Designing a nanobody against ribonuclease VapC

A proline, set in a loop between a methionine and a leucine, marks this site on ribonuclease VapC from Acidimicrobiia. Around it lie helices, short strands and a run of three aspartates.

Target sequence: MIVDASVGVEIVRKTPLGQRAIQLLDDDLHAPDIFLAEVFHVLKRMTVLKQITSRDAKISAALVGQMPLTFLTVSNYQSQLWDEATKVSSYDAHYVVLAKSLGQPIITLDEKLMRRKDLGVEFVVVR

Starting nanobody: QVQLAESGGGLVQAGGSLRLSCAASGRTSGSDLAGWFRQAPGKERDFVAGILGTDGSTYYADSVKGRFTITRDNYKNTLYLQMDSLKPEDTAVYYCKGAYFYLDSGRYKMVWGQGTLVTVSS

A model of the two together, with the target as the first chain:
Amino acid sequence: MIVDASVGVEIVRKTPLGQRAIQLLDDDLHAPDIFLAEVFHVLKRMTVLKQITSRDAKISAALVGQMPLTFLTVSNYQSQLWDEATKVSSYDAHYVVLAKSLGQPIITLDEKLMRRKDLGVEFVVVR
Amino acid sequence: QVQLAESGGGLVQAGGSLRLSCAASGRTSGSDLAGWFRQAPGKERDFVAGILGTDGSTYYADSVKGRFTITRDNYKNTLYLQMDSLKPEDTAVYYCKGAYFYLDSGRYKMVWGQGTLVTVSS
Repeated sequence: MIVDASVGVEIVRKTPLGQRAIQLLDDDLHAPDIFLAEVFHVLKRMTVLKQITSRDAKISAALVGQMPLTFLTVSNYQSQLWDEATKVSSYDAHYVVLAKSLGQPIITLDEKLMRRKDLGVEFVVVR
Repeated sequence: QVQLAESGGGLVQAGGSLRLSCAASGRTSGSDLAGWFRQAPGKERDFVAGILGTDGSTYYADSVKGRFTITRDNYKNTLYLQMDSLKPEDTAVYYCKGAYFYLDSGRYKMVWGQGTLVTVSS
């Protein structure tokens, strides 16, 4: 499985959706290199929006570095990465390229992304 | 390869206690994301308790908070679930699950145990 940053956030924040995500996790656990930066960005934004305290965000940020993920670079896929970035965000394109190269689904909370049947990747949606 | 073996299940009266164990065997350095799940007859498998990170941060389903305690012994590669104040609705097959680093492939993989039956009688 390619683990999306939104799922990573719910796991480290120990939400009910994070609990469902751990139940749905299966097989190899992969993420692109940008995963850590994305989770950090989401936690920072949640603090700015006062959805969580800075203290809680710091605890969650420490846990993201301890997630048992195999991180993979997309450095050999720059052409494919750009092609996908014409269809989705440049961040989502990293996940799509890895999912295609490994023949693995993306686990995500993003309902908009999962509706993209034109991407040729399988999704596991955490509900 | 990593294998998980649960033990400690059985029949207990309501209000009683059980301690489940989940022993990991095989070529691994342990797990920093592990948990317990349960499946009652005719129901989906539900989350019970989890442990995350090297410091052992824990979390629980609302239905078991204050009654169940997850612990981990990194020396023995064993995950525990202490179940107190058991209720008939806790009757289920209990499974352990964890993400383990496979030394042969250099990858993290999710592994399920085989399950252990807990029956709570009224």

All structures and binding outcomes here are computational estimates, and none has been measured. Residues are numbered sequentially along each chain, not by an antibody scheme. Each step alters the nanobody and is compared with the current lead, at first the starting design.

Step 1. The change is L52->V in CDR2, where the leucine rests against target V12 and L63. Does it bring about stronger binding? Prediction: No, binding weakens, and the lead stands. Valine only grazes target I11, although binder Y59 gains a hydrogen bond to that residue's backbone. One carbon shorter, valine probably cannot span this hydrophobic patch.

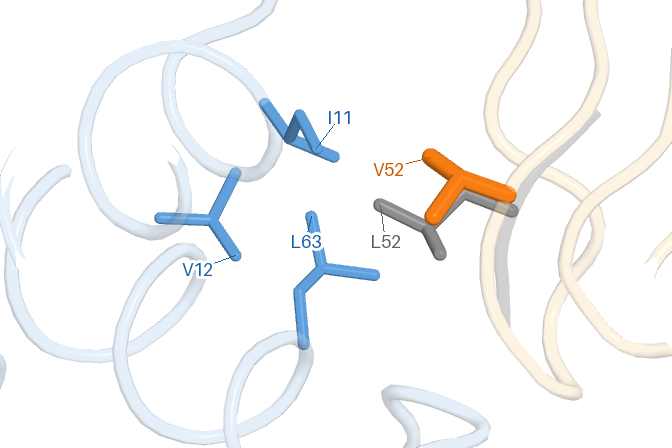
L52->V beside target I11, V12 and L63, with the old side chain gray, the new one orange and target residues blue. Only one of the repeated predictions is pictured each time, with dashes for its possible hydrogen bonds; the text goes by what most predictions agree on, which may be fewer bonds.

Step 2. D32->T alters a CDR1 residue that brushes target Q66. Y108->H alters a CDR3 residue that lies on target P68 and L69 and hydrogen-bonds with L29 and T70. Is binding impaired? Prediction: Not at all; it is enhanced, and both changes enter the lead. T32 hydrogen-bonds to the backbone of Q66, while H108 keeps the tyrosine's contacts. Binder K109 loses its salt bridge to target D28. The new hydrogen bond may explain the gain, but neither change is tested alone.

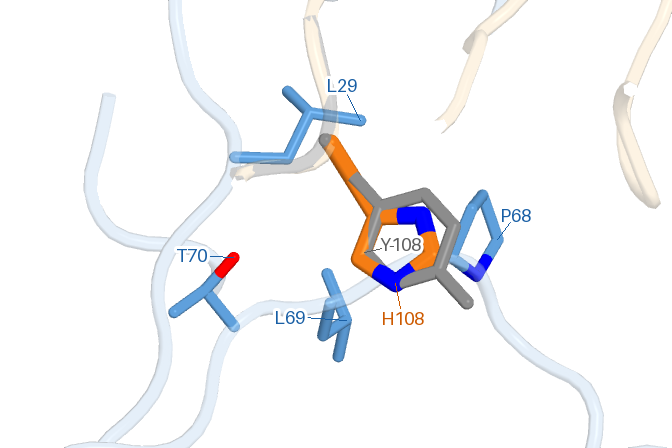
Y108->H beside target L29, P68, L69 and T70.

Step 3. L33->F replaces a CDR1 contact with target I22 and P68. Y59->L replaces a CDR2 ring that meets target I11, K14 and I22. Is this a better, worse or equivalent binder? Prediction: Worse, so the lead stands. F33 trades I22 for target I11 and M67, while L59 touches K14 and Q19 but cannot make the tyrosine's hydrogen bond to I11. Binder L52 loses target V12 and L63, suggesting that the pair disturbs the neighboring hydrophobic fit.

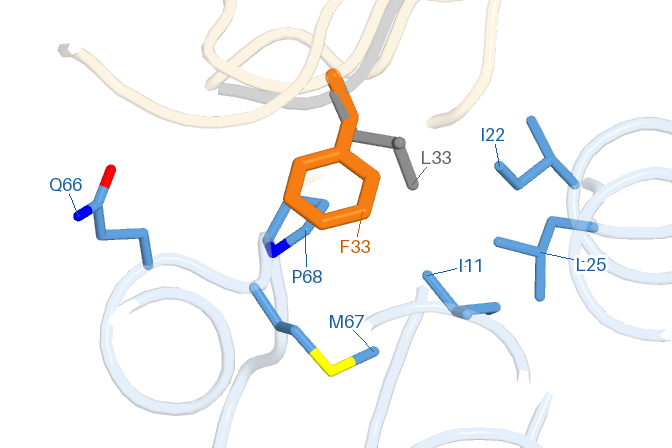
L33->F among target I11, I22, M67 and P68.

Step 4. L52->D and Y59->G replace the CDR2 side chains covering target V12 and L63, and I11, K14 and I22, respectively. Is this a gain, a loss or neutral? Prediction: A large loss, and both are dropped. The model cannot place the variant reliably, so its contacts are unknown. Putting a charge against nonpolar residues while removing a nearby ring is plausibly costly.

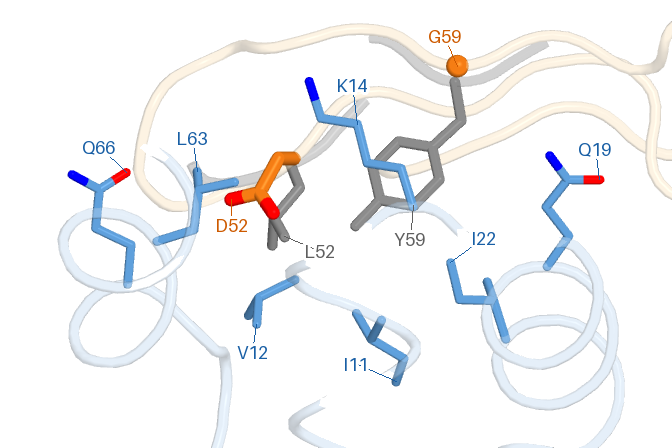
L52->D and Y59->G laid onto the earlier design's pose, near target I11, V12, K14, I22 and L63.

Step 5. The changes are G53->A, Y59->W, K97->P and G106->K. G53 skims target L63 and Q66, Y59 meets I11, K14 and I22, and G106 skims T70. K97, in CDR3, hydrogen-bonds to the backbone of target I22, Q23 and L25. Is binding diminished? Prediction: Yes, greatly, and the lead stands. No dependable complex emerges. Proline cannot donate the lysine's hydrogen bonds, which makes it a suspect, though any of these changes could contribute.

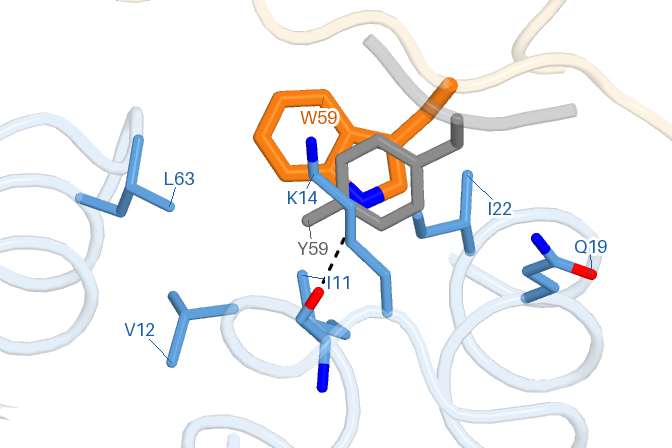
Y59->W near target I11, K14, Q19 and I22.

Step 6. Y102->D alters a CDR3 residue with no lasting contact with the target. Does it bring about stronger binding? Prediction: Yes, stronger binding results, and D102 joins the lead. The aspartate also stays clear of the target. Elsewhere, binder W112 gains target Q23, while binder L52, Y60 and K109 lose contacts with target V12, Q19 and D27, respectively. These shifts do not explain the improvement.

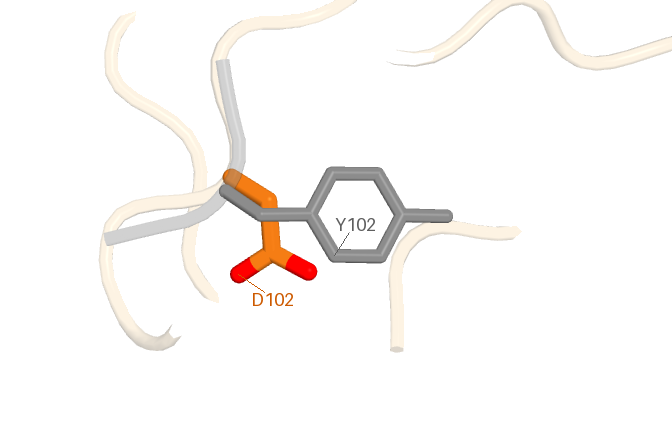
Y102->D, with no target residue close enough to be drawn.

Step 7. The changes are T32->N, G53->D, A99->G and G106->S. T32 hydrogen-bonds to the backbone of target Q66, and A99 sits on P68. G53 lightly touches L63 and Q66, as G106 does T70. Is binding impaired? Prediction: Yes, severely, so none is kept. N32 and binder T54 both lack their former hydrogen bonds to Q66, and G99 hardly reaches P68. D53 presses a charge against nonpolar L63, while S106 makes no regular contact. Together these effects may outweigh the contacts that binder L52 and H108 gain.

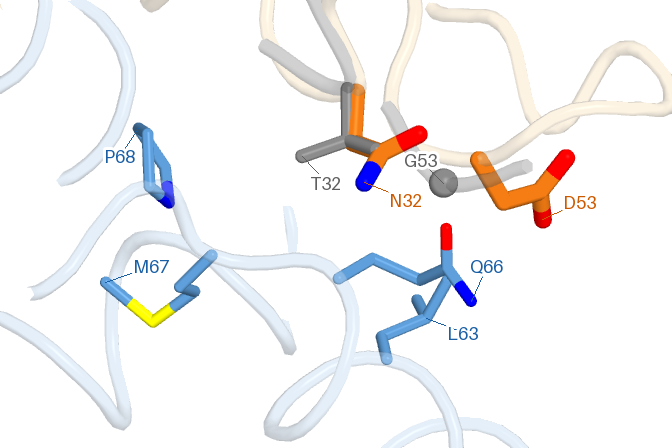
T32->N and G53->D near target L63, Q66, M67 and P68.

Step 8. The changes are S57->D, F101->L, R107->G and M110->A. S57 hydrogen-bonds to target K14, F101 has no consistent partner, and R107 forms a salt bridge with D28. M110 lies against target L25, D26 and L29 and pairs backbones with D27. Is this binder better, worse or equivalent? Prediction: Better, and all four enter the lead. D57 forms a salt bridge with K14, A110 keeps the methionine's contacts, and binder K97 settles against target I22 and Q23. L101 remains unengaged, and G107 gives up D28, only grazing T70. The new charge pair is a plausible contributor, but it is not isolated.

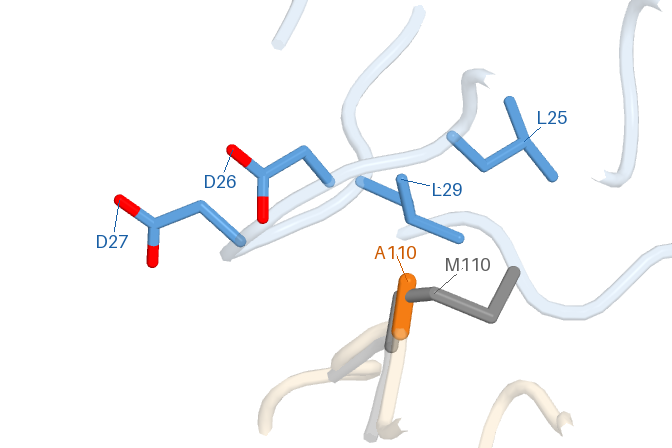
M110->A beside target L25, D26, D27 and L29.

Step 9. L52->N replaces the leucine that now touches target I11, K14 and L63. Is this a gain, a loss or neutral? Prediction: A large loss, so leucine stays. The variant finds no trustworthy docking position. Asparagine is close to leucine in size but polar, so this single change suggests that the patch needs a hydrophobic partner.

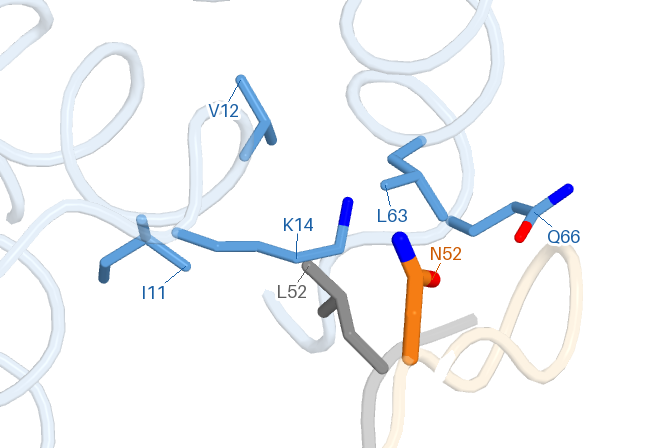
L52->N laid onto the earlier design's pose, near target I11, K14 and L63.

Step 10. The changes are T28->I, T54->D, G107->S and A110->L. T28 has no regular target contact, T54 hydrogen-bonds to target Q66 through backbone, and G107 skims T70. A110 touches target L25, D26 and L29 and pairs with D27. Is binding diminished? Prediction: Yes, and the lead stands. I28 stays unengaged, D54 keeps Q66, and S107 gains a hydrogen bond to target D28. However, L110 loses the backbone pairing with D27, and binder K97 no longer nestles against target I22 and Q23. The branched leucine may push this stretch out of position.

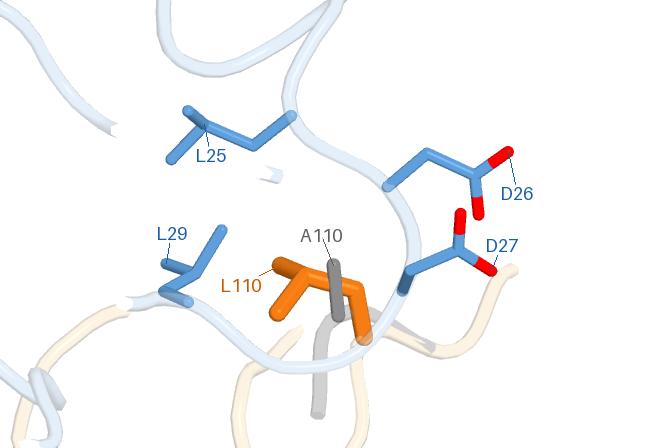
A110->L beside target L25, D26, D27 and L29.

Step 11. T54->S trims the residue that meets target Q66, and A110->K lengthens the one beside target L25, D26, D27 and L29. Do they bring about stronger binding? Prediction: No, binding weakens sharply, and both are dropped. The modelled placement is too uncertain to read. Despite the nearby aspartates, lysine may bring its charge too close to the leucines, though the serine could share the blame.

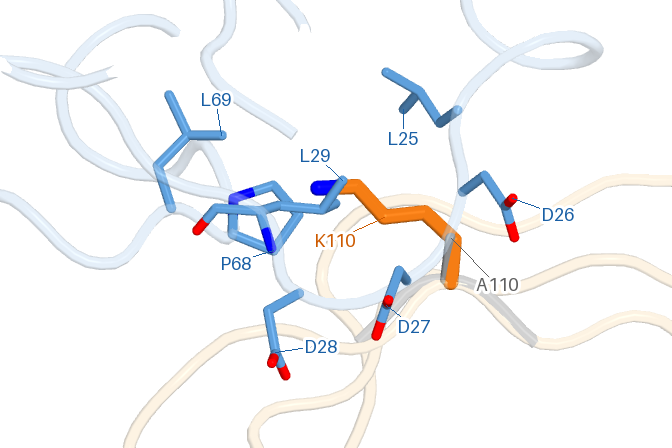
A110->K laid onto the earlier design's pose, near target L25, D26, D27, D28 and L29.

Step 12. A99->L and G107->A enlarge CDR3 residues that rest on target P68 and brush T70, respectively. Is binding impaired? Prediction: Yes, so the lead stands. L99 adds target L25 and L29, and A107 grazes D28. Meanwhile binder L52 loses target I11 and K14, and binder T54 sits less closely on Q66. Added bulk in CDR3 may tilt the nanobody at the expense of CDR2.

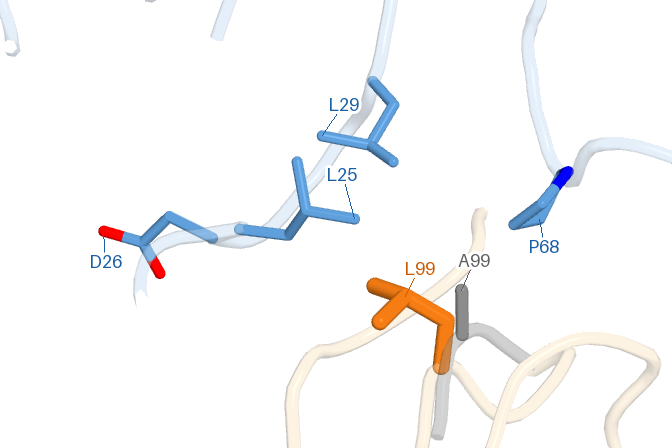
A99->L among target L25, D26, L29 and P68.

Step 13. L52->Y replaces the contact with target I11, K14 and L63, and A110->Y the contact with L25, D26, D27 and L29. Is this binder better, worse or equivalent? Prediction: Much worse, and neither is kept. Y52 retains I11 and L63 but loses K14. Y110 reaches target P68 and still hydrogen-bonds to D27, though not backbone to backbone. Binder F37 and K97 lose their close fit with target I22, so the rings may be propping the surfaces apart.

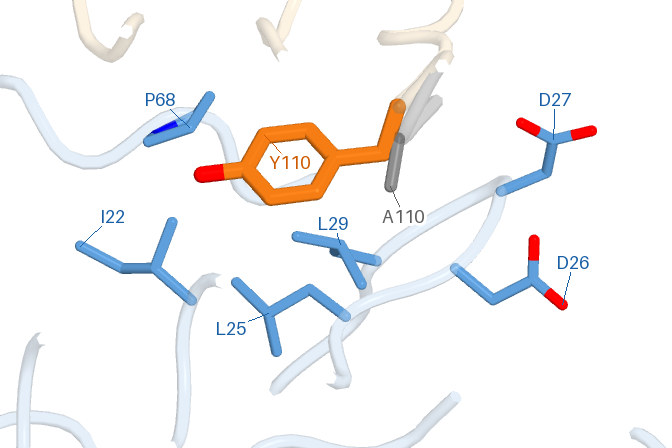
A110->Y among target I22, L25, D27, L29 and P68.

Step 14. H108->F replaces the ring that lies on target P68 and L69 and pairs backbones with L29. Is this a gain, a loss or neutral? Prediction: About neutral, and the lead keeps histidine. Phenylalanine makes the same contacts. A flat ring and the backbone pairing probably matter more here than the ring's polar atoms.

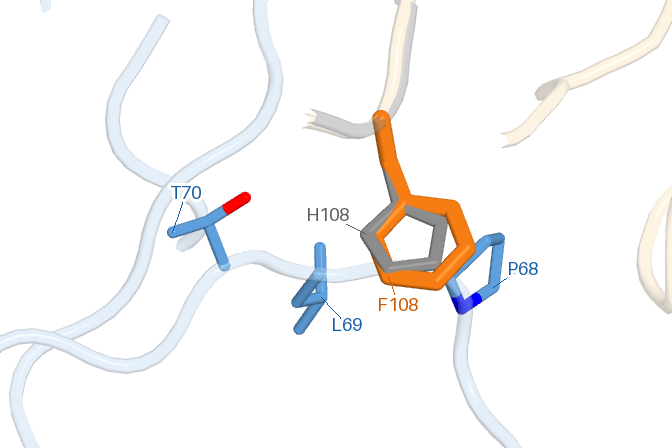
H108->F beside target P68, L69 and T70.

Step 15. The changes are L33->Y, L52->Y, T54->K and A99->E. L33 touches target I22 and P68, L52 touches I11, K14 and L63, T54 meets Q66, and A99 rests on P68. Is binding diminished? Prediction: Yes, greatly, and the lead stands. No credible arrangement with the target appears. Every replacement is larger and more polar, which probably suits this mostly nonpolar surface poorly, but their effects cannot be separated.

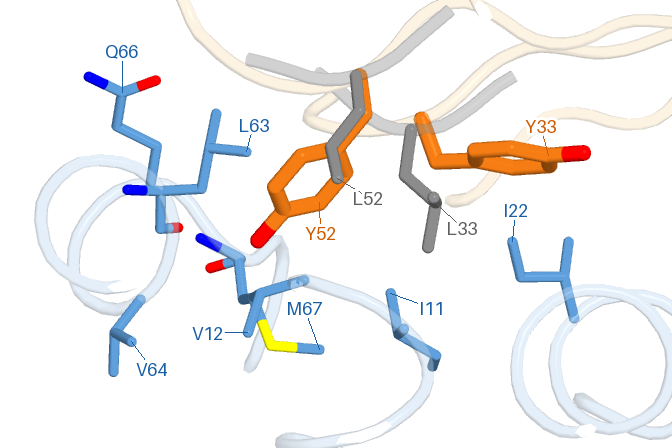
L33->Y and L52->Y laid onto the earlier design's pose, near target I11, I22, L63 and M67.

Step 16. The changes are T32->D, T54->I, Y59->T and A110->Y. Both threonines hydrogen-bond with target Q66, Y59 lies against K14 and Q19, and A110 meets L25, D26, D27 and L29. Do they bring about stronger binding? Prediction: No, binding weakens greatly, and none is kept. The model settles on no reliable complex. Disturbing several separate contact points at once is a likely cause.

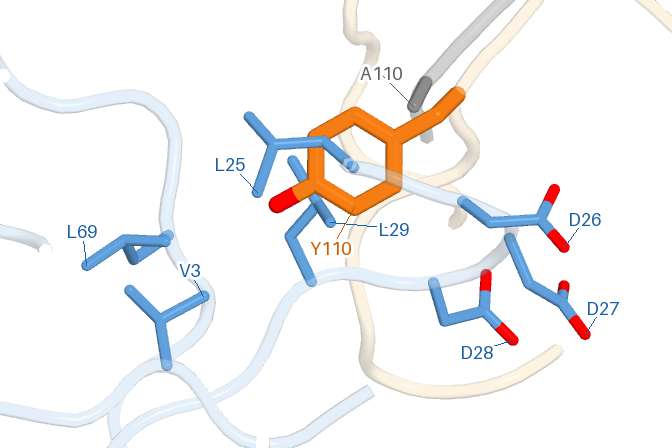
A110->Y laid onto the earlier design's pose, near target L25, D26, D27 and L29.

The best design overall comes from step 8 and carries D32->T, S57->D, F101->L, Y102->D, R107->G, Y108->H and M110->A. It is predicted to bind far better than the start, with a confidently modelled interface.

Final nanobody: QVQLAESGGGLVQAGGSLRLSCAASGRTSGSTLAGWFRQAPGKERDFVAGILGTDGDTYYADSVKGRFTITRDNYKNTLYLQMDSLKPEDTAVYYCKGAYLDLDSGGHKAVWGQGTLVTVSS

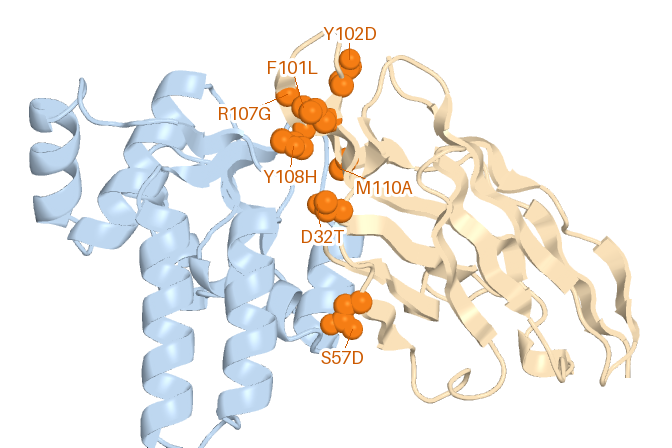
The whole final complex, with the target pale blue, the binder pale orange and side chains that differ from the start as orange spheres.

What does this target want from a binder? The predictions favor a medium-sized hydrophobic side chain against target I11 and L63, best supplied here by binder L52. They also favor an aromatic ring at binder 108, over target P68 and L69. Aspartate at binder 102 helps for reasons the contacts leave unclear.

Other preferences are less certain because they come from combined changes. The favored design pairs binder D57 with target K14 and lays Y59 against K14 and Q19. It places T32 and T54 by target Q66, and L33 and a small A99 on P68. Binder K97 hydrogen-bonds to the backbone of target I22, Q23 and L25, while binder H108 and A110 pair backbones with target L29 and D27. Framework residues F37, R45, F47 and W112, never varied, cover target Q19, I22 and Q23.

The predictions argue most clearly against a shorter or polar residue at binder 52. More tentatively, they discourage tyrosine there, proline at 97, added bulk at 33 or 99, and leucine, lysine or tyrosine at 110, where methionine and alanine both preserve the backbone pairing.